# A nanobody at the cysteine loop of a glutaredoxin

The most distinctive residue of this site is the first cysteine of a Cys-Ser-Gln-Cys motif, the kind of sequence glutaredoxins typically use for thiol exchange. The target was a glutaredoxin family protein from Bacillaceae, and the binder a 118-residue nanobody. Every structure and binding effect described here was predicted, not measured.

Target sequence: MLLLYTIEGCSQCHKVKGRLNSLSLPFIERNILKHKSLAAELQAINGEVVIPALRADNKIFTGCQLNKILKDENVHELHLYVDGC

Starting nanobody: QVQLVEYGGGSVQAGGYLRLSCVASGSSFNINYEGWYRQAPGKERELVASINSNGIIDYADSVKGRFTISRDNAKNTVYLQMNSLKPEDTAVYYCAAIVRGEQYKLYWGQGTQVTVSS

Co-folded model of the target and the binder:
């Protein structure tokens, strides 16, 4: 299950959605401004709230790790991209 | 690199009022969203009020008509006017801001205690 955390008016969120669709990877969008606990939830899990954020099971990808995992790479190899920037 | 500092917390009796302020400081930043969250003991932190860069405001149902959020862009300060306070408003109140850059990042203040006694 992939979860994509977004906010309104986020151009990078739109790019990530387009990439996930092109990879045929189903995901659930979670807009942190529309659900009162989501920002705090993401803070607790990840130690920070950075948007867009992609959650795969218990792993969260943001920033350069997110960019790396979304290249023409196999998403079940997520541990190969934990070492980031 | 944004630092948020809350002011104005304290203790009041039910029916009273408080005005919280949140001052943002740091290097050059573009704030996309500012809000107030609160966390009572044993509960999850919840959104109370928010204002986005277009001036669109949202309130939790429990505070509508009693709380007012406002922003002074010249001072990088957001305010929460809290009227008709109730014991259930007792919580630590946190200022939050989402700053736009290569990605959006949410920053939290340290929190300020608000206690409403009957």
């Amino acid at each position: 299950m992939l979860l994509l955390y977004t906010i309104e008016g986020c151009s990078q969120c739109h790019k990530v959605k387009g990439r996930l669709n092109s990879l045929s990877l189903p995901f659930i969008e979670r807009n942190i401004l529309k659900h009162k606990s989501l920002a705090a939830e993401l803070q607790a899990i990840n130690g920070e709230v950075v948007i867009p954020a992609l959650r795969a099971d218990n792993k969260i990808f943001t920033g350069c790790q997110l960019n790396k995992i979304l290249k023409d790479e196999n998403v079940h190899e997520l541990h190969l991209y934990v070492d980031g920037c | 690199q944004v630092q948020l500092v809350e002011y104005g917390g304290g203790s009041v009796q039910a029916g009273g009022y408080l005005r919280l302020s949140c001052v943002a400081s740091g290097s050059s930043f573009n704030i996309n969203y500012e809000g107030w969250y609160r966390q009572a003991p044993g509960k999850e932190r919840e959104l109370v009020a928010s204002i986005n860069s277009n001036g669109i405001i949202d309130y939790a149902d429990s505070v509508k008509g009693r709380f007012t959020i406002s922003r002074d862009n010249a001072k990088n300060t957001v305010y929460l006017q809290m009227n008709s306070l109730k014991p259930e408003d007792t919580a630590v109140y946190y200022c939050a801001a989402i700053v736009r850059g290569e990605q959006y990042k949410l920053y939290w203040g340290q929190g300020t205690q608000v206690t409403v006694s009957s």

Numbering runs sequentially along each chain, not by an antibody scheme. All mutations were in the binder, and each mutant was compared with the baseline, the best design up to that point.

In the starting model, the binder's CDR3 lay along target Val49 to Ile51, pairing backbone to backbone and reaching target Cys10. CDR1 met target Leu33, while the framework contacted target Lys36, Ala39 and Gln43.

## CDR1 and the CDR3 strand

N32P + Y33P replaced Asn32, which grazed target Ile7, and Tyr33, which rested on target Leu33. The pair was expected to leave binding about as it was, so the baseline stood. Neither proline held a steady contact, but the binder's Leu47 and Ile98 now reached target Leu33, perhaps compensating for the lost ring.

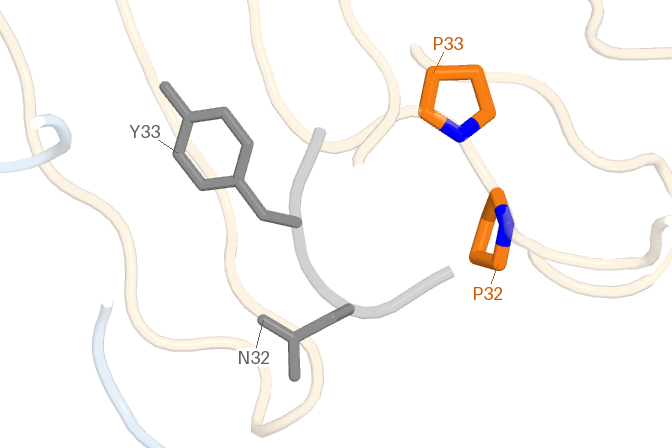
N32P + Y33P, with the old binder laid onto the new pose and no target residue near enough to draw (in close-ups, old side chains are gray, new ones orange and target residues blue). Here and below, any dashes link polar atoms that lie close in one sampled model; some don't hold up in repeat predictions, and the text doesn't count them.

I98Y + Q103Y changed Ile98, which lay against target Ile7, and Gln103, which touched target Val50 and hydrogen-bonded to the target's Gly63 backbone. Predicted engagement was impaired. The mutant had no reliable placement; either ring might have been too bulky.

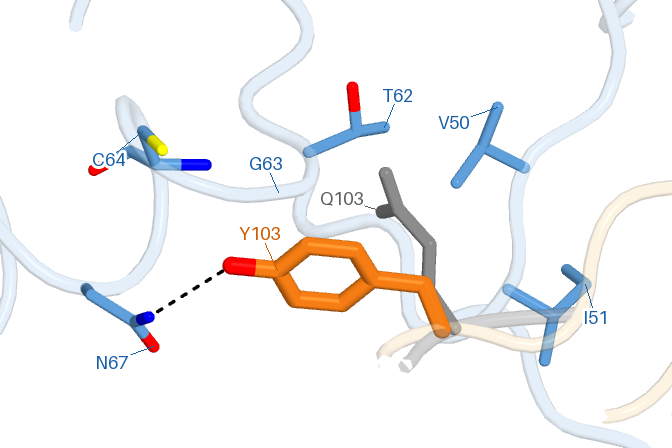
Q103Y near target Val50, Ile51 and Gly63.

Y33M + L106Y exchanged the ring on target Leu33 along with Leu106, which both packed against target Val49 and paired with its backbone. The modelled association was disfavored relative to the baseline. The pose was uncertain, and neither mutation could be singled out.

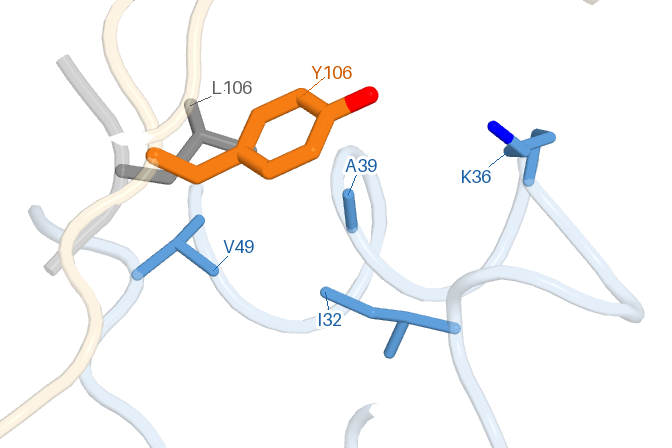
L106Y near target Ile32, Lys36, Ala39 and Val49.

N32F + L106Y altered Asn32, at the edge of target Ile7, and the same leucine on target Val49. This combination was expected to weaken binding. Again no dependable pose emerged, casting suspicion on the shared tyrosine.

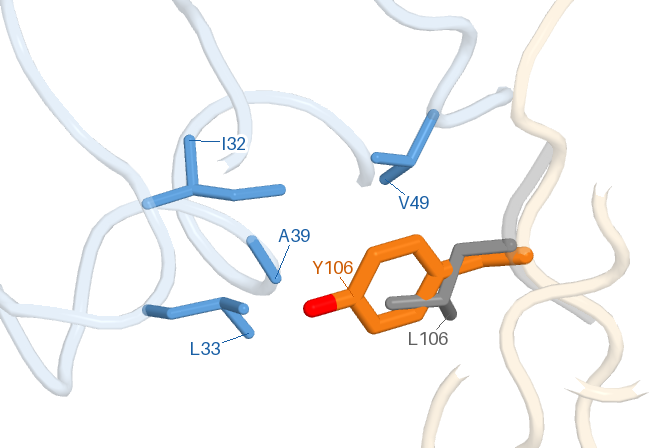
L106Y beside target Ile32, Leu33, Ala39 and Val49.

D58E + L106Y combined that leucine replacement with a change at Asp58, a CDR2 residue with no steady target contact. Predicted engagement was severely impaired, and the mutant could not be placed confidently. Tyr106 had now fared poorly with three different partners, suggesting crowding beside target Val49, although it was never tested alone.

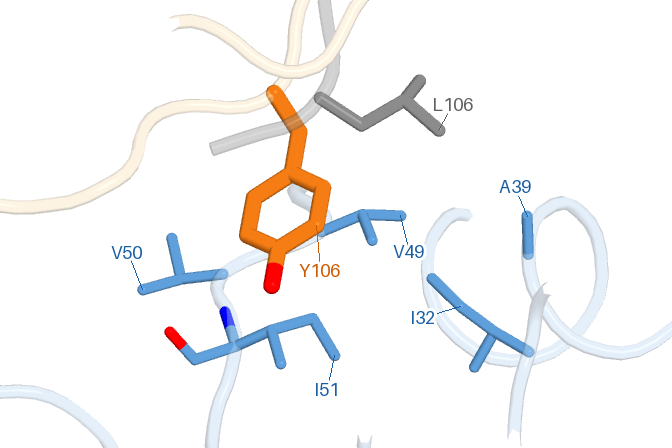
L106Y, laid onto the earlier pose, near target Ala39, Val49 and Ile51.

## The faces around target Cys10, Leu33 and Val49

Y104T replaced a tyrosine that covered target Ile7 and Cys10, hydrogen-bonded to the target's Gly9 backbone and paired with target Ile51. The predicted association was less favorable than the baseline's. No convincing pose remained. Threonine can still pair through its backbone, but was probably too short to span the cysteine loop.

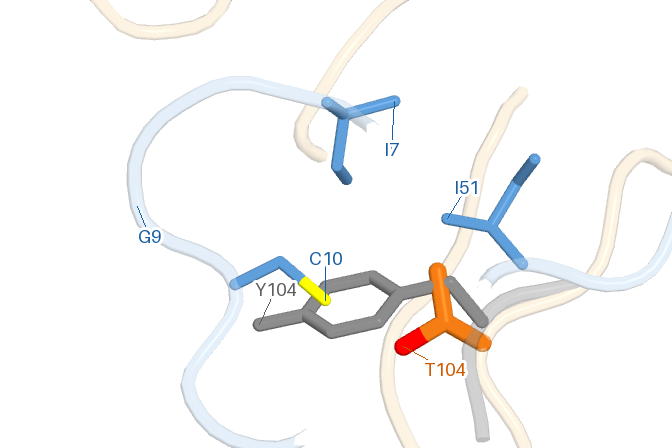
Y104T near target Ile7, Gly9, Cys10 and Ile51.

Y33W enlarged the aromatic residue resting on target Leu33. It was expected to improve binding greatly, and the mutant became the baseline. Trp33 kept that contact, and the binder's Ile98 joined it on the leucine. The broader indole probably buried this nonpolar patch more completely.

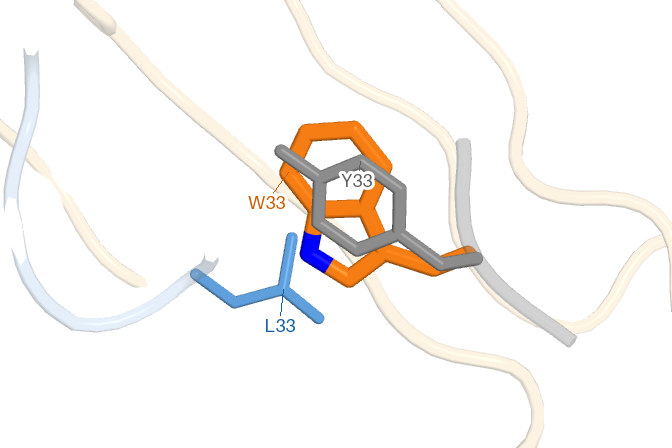
Y33W against target Leu33.

L106R put a positive charge in place of the leucine on target Val49. Predicted engagement was sharply impaired. With no trustworthy pose, the reason could only be inferred: burying a long, charged side chain among nonpolar ones is costly.

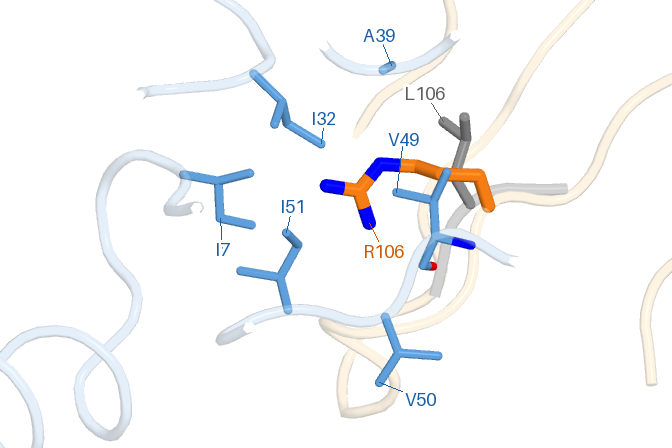
L106R, laid onto the earlier pose, near target Ile32, Ala39, Val49 and Ile51.

N32H + Q103N changed Asn32, which only skimmed target Ile7, and Gln103, which in this baseline simply lay against target Val50. The modelled association was favored, and both mutations were carried forward. His32 hydrogen-bonded to the target's Glu8 backbone and rested on target Gly9, while Asn103 stayed on Val50. Glycine leaves room for a flat ring, making histidine a plausible contributor, but the two mutations were not separated.

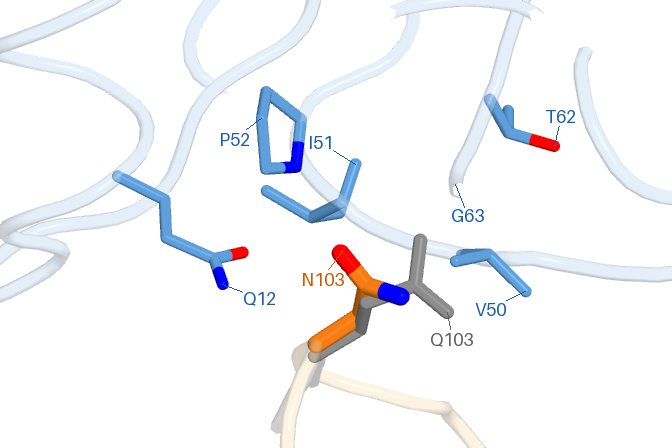
Q103N near target Gln12, Val50, Pro52 and Gly63.

I98V removed a methyl group from the isoleucine bridging target Ile7 and Leu33. It was expected to weaken binding. Val98 kept Leu33 but lost Ile7, and the binder's Tyr37 came away from target Ala39. Valine appeared too short to make the bridge.

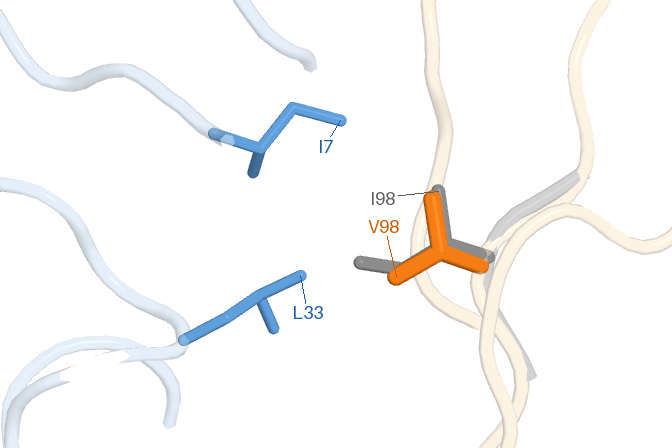
I98V with target Ile7 and Leu33.

## CDR3 along target Glu48 and Val50

N103H + K105H replaced two residues lying on target Val50, of which Lys105 also formed a salt bridge with target Glu48. Engagement was predicted to suffer. Both histidines touched Val50, His103 reached target Gly63, and His105 met Glu48 without a salt bridge. Histidine is mostly uncharged, which may have mattered, but so might a ring at position 103.

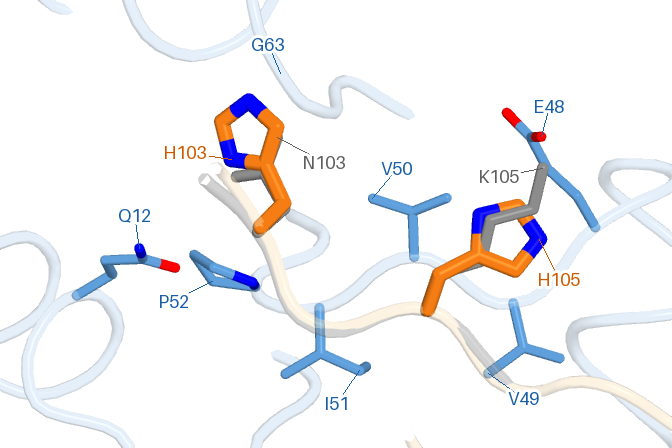
N103H + K105H near target Glu48, Val50 and Gly63.

S28N + N103D changed Ser28, which had no steady target contact, and made the residue on target Val50 acidic. The computed association was on par with the baseline, which was retained. Asn28 stayed clear and Asp103 kept the contact, suggesting that position 103 could accept a charge on a similar shape.

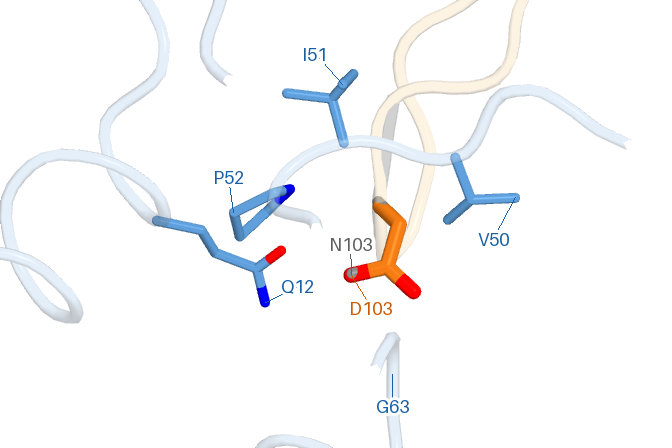
N103D near target Gln12, Val50 and Pro52.

K105M + L106M replaced the lysine on target Glu48 and Val50 and the leucine on target Val49. Binding was expected to stay about the same, and neither mutation was kept. Met105 held Val50 without the salt bridge, while Met106 preserved the Val49 packing and backbone pairing and added target Ala39. Either the salt bridge contributed little, or the extra packing offset its loss.

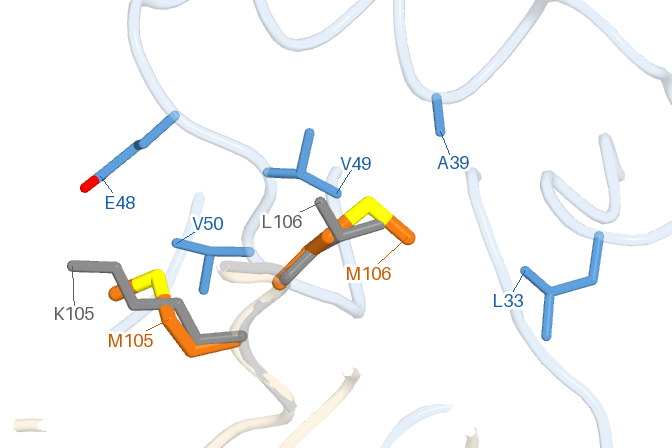
K105M + L106M near target Ala39, Glu48, Val49 and Val50.

Y104V + K105Y changed the tyrosine over target Ile7 and Cys10 and the lysine beside target Glu48. Predicted engagement was badly impaired. The binder found no secure placement, which echoed the threonine result at position 104, though Tyr105 may have shared responsibility.

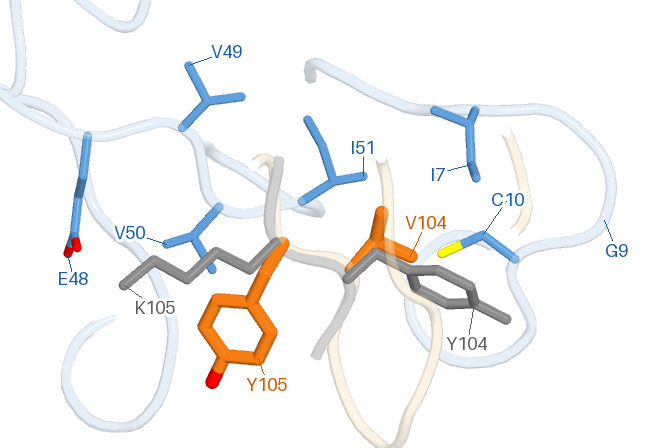
Y104V + K105Y near target Ile7, Cys10, Glu48 and Val50.

E102T altered a residue whose backbone hydrogen-bonded to target Gln12 in this baseline. The modelled association matched the baseline's, so Glu102 stayed. Thr102 made the same bond, and the binder's Leu47 gained target Leu33. A backbone contact plausibly depends little on the side chain.

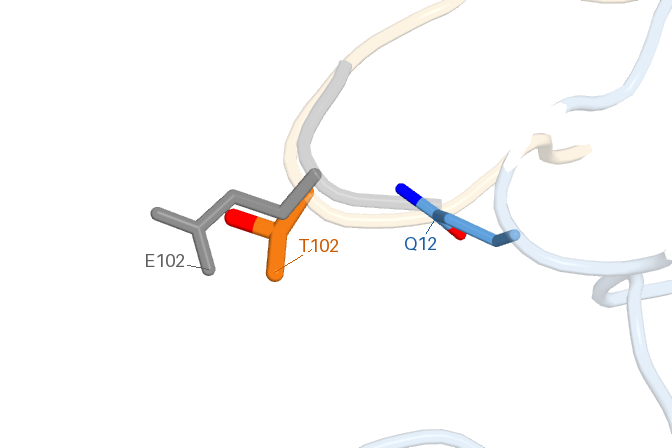
E102T beside target Gln12.

## The nonpolar patches and their rim

H32R + I98Y replaced the histidine on target Glu8 and Gly9 and the isoleucine between target Ile7 and Leu33. The pair was expected to weaken binding greatly. No reliable pose was found. Both mutants containing Tyr98 had behaved this way, hinting at crowding, but arginine's part remained unknown.

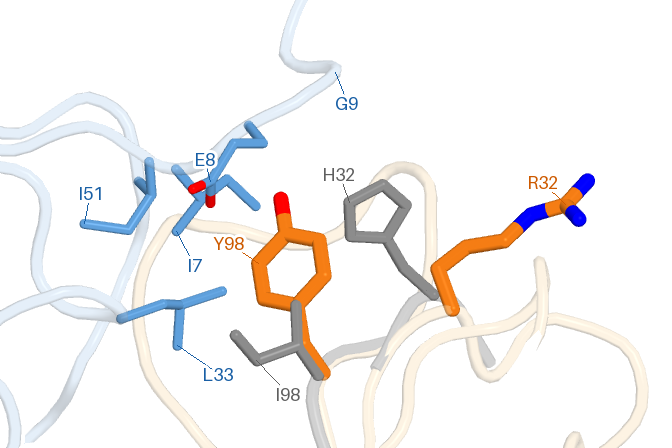
H32R + I98Y, laid onto the earlier pose, near target Ile7, Glu8, Gly9 and Leu33.

L106V shortened the leucine on target Val49 while keeping it nonpolar. Predicted engagement dropped steeply, and the pose became uncertain. Hydrophobicity alone was apparently insufficient: leucine and methionine both reach farther than valine, and neither branches next to the backbone.

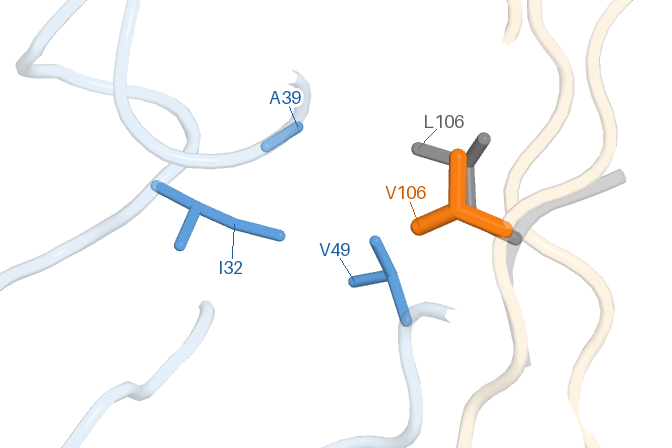
L106V near target Ile32, Ala39 and Val49.

I98L + Y104P changed the bridge between target Ile7 and Leu33 and the ring over target Cys10. The modelled association was strongly disfavored. Leu98 kept only Ile7. Pro104 touched target Ile7 and Ile51 and still paired with the latter, but lost Gly9 and Cys10. The binder's His32, Tyr37 and Glu44 also lost contacts, with target Gly9, Ala39 and Ser37 respectively. Backbone pairing seemed unable to make up for these losses, which could have stemmed from either mutation.

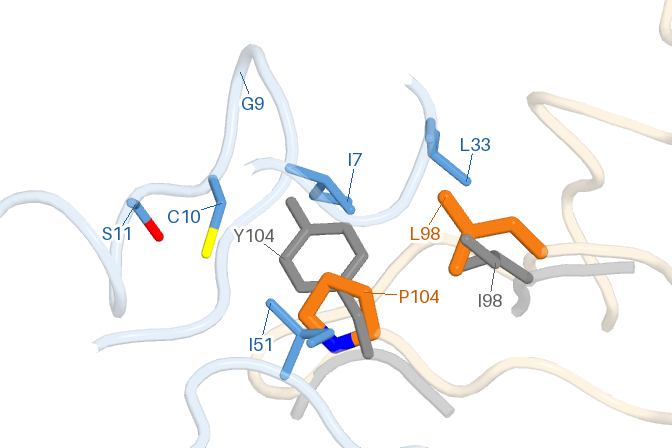
I98L + Y104P near target Ile7, Cys10, Leu33 and Ile51.

N30T + D58E changed two residues that had no steady target contact. The pair was expected to improve binding, and the mutant became the baseline. Thr30 stayed clear, and Glu58 only brushed target Leu33. The binder's Trp108 lost target Ala39, and its Glu44 came close to the like-charged target Glu41. These contacts did not explain the gain.

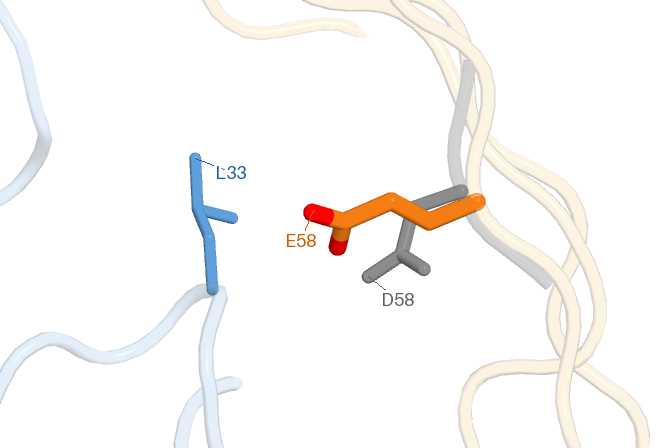
D58E beside target Leu33.

## The whole interface

The best design carried N30T + N32H + Y33W + D58E + Q103N. It was predicted to bind far better than the starting nanobody, with a confidently modelled interface.

Final nanobody: QVQLVEYGGGSVQAGGYLRLSCVASGSSFTIHWEGWYRQAPGKERELVASINSNGIIEYADSVKGRFTISRDNAKNTVYLQMNSLKPEDTAVYYCAAIVRGENYKLYWGQGTQVTVSS

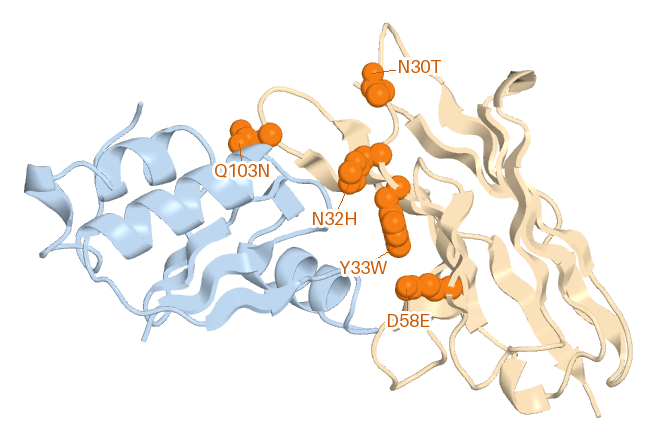
The final complex, with the target pale blue, the binder pale orange and side chains that differ from the start as orange spheres.

The predictions favor nonpolar side chains of the right shape around a backbone-paired CDR3. On the binder, that means tryptophan at 33 over target Leu33, isoleucine at 98 bridging target Ile7 and Leu33, tyrosine at 104 across the cysteine loop, and leucine, or possibly methionine, at 106 against target Val49.

At the rim, they favor His32 by target Glu8 and Gly9 together with a small polar residue at 103, and the Thr30 and Glu58 pair for unclear reasons. Positions 28 and 102 appear tolerant, and position 105 can take lysine or, alongside Met106, methionine. The framework's Glu46 and Leu47 on target Lys36, and Trp108 on target Gln43, persisted in the final model but were never mutated.

The predictions argue against shortening positions 98, 104 or 106, against arginine at 106 and, less certainly, against aromatic rings at 98, 103, 105 or 106, which were tried only alongside other mutations.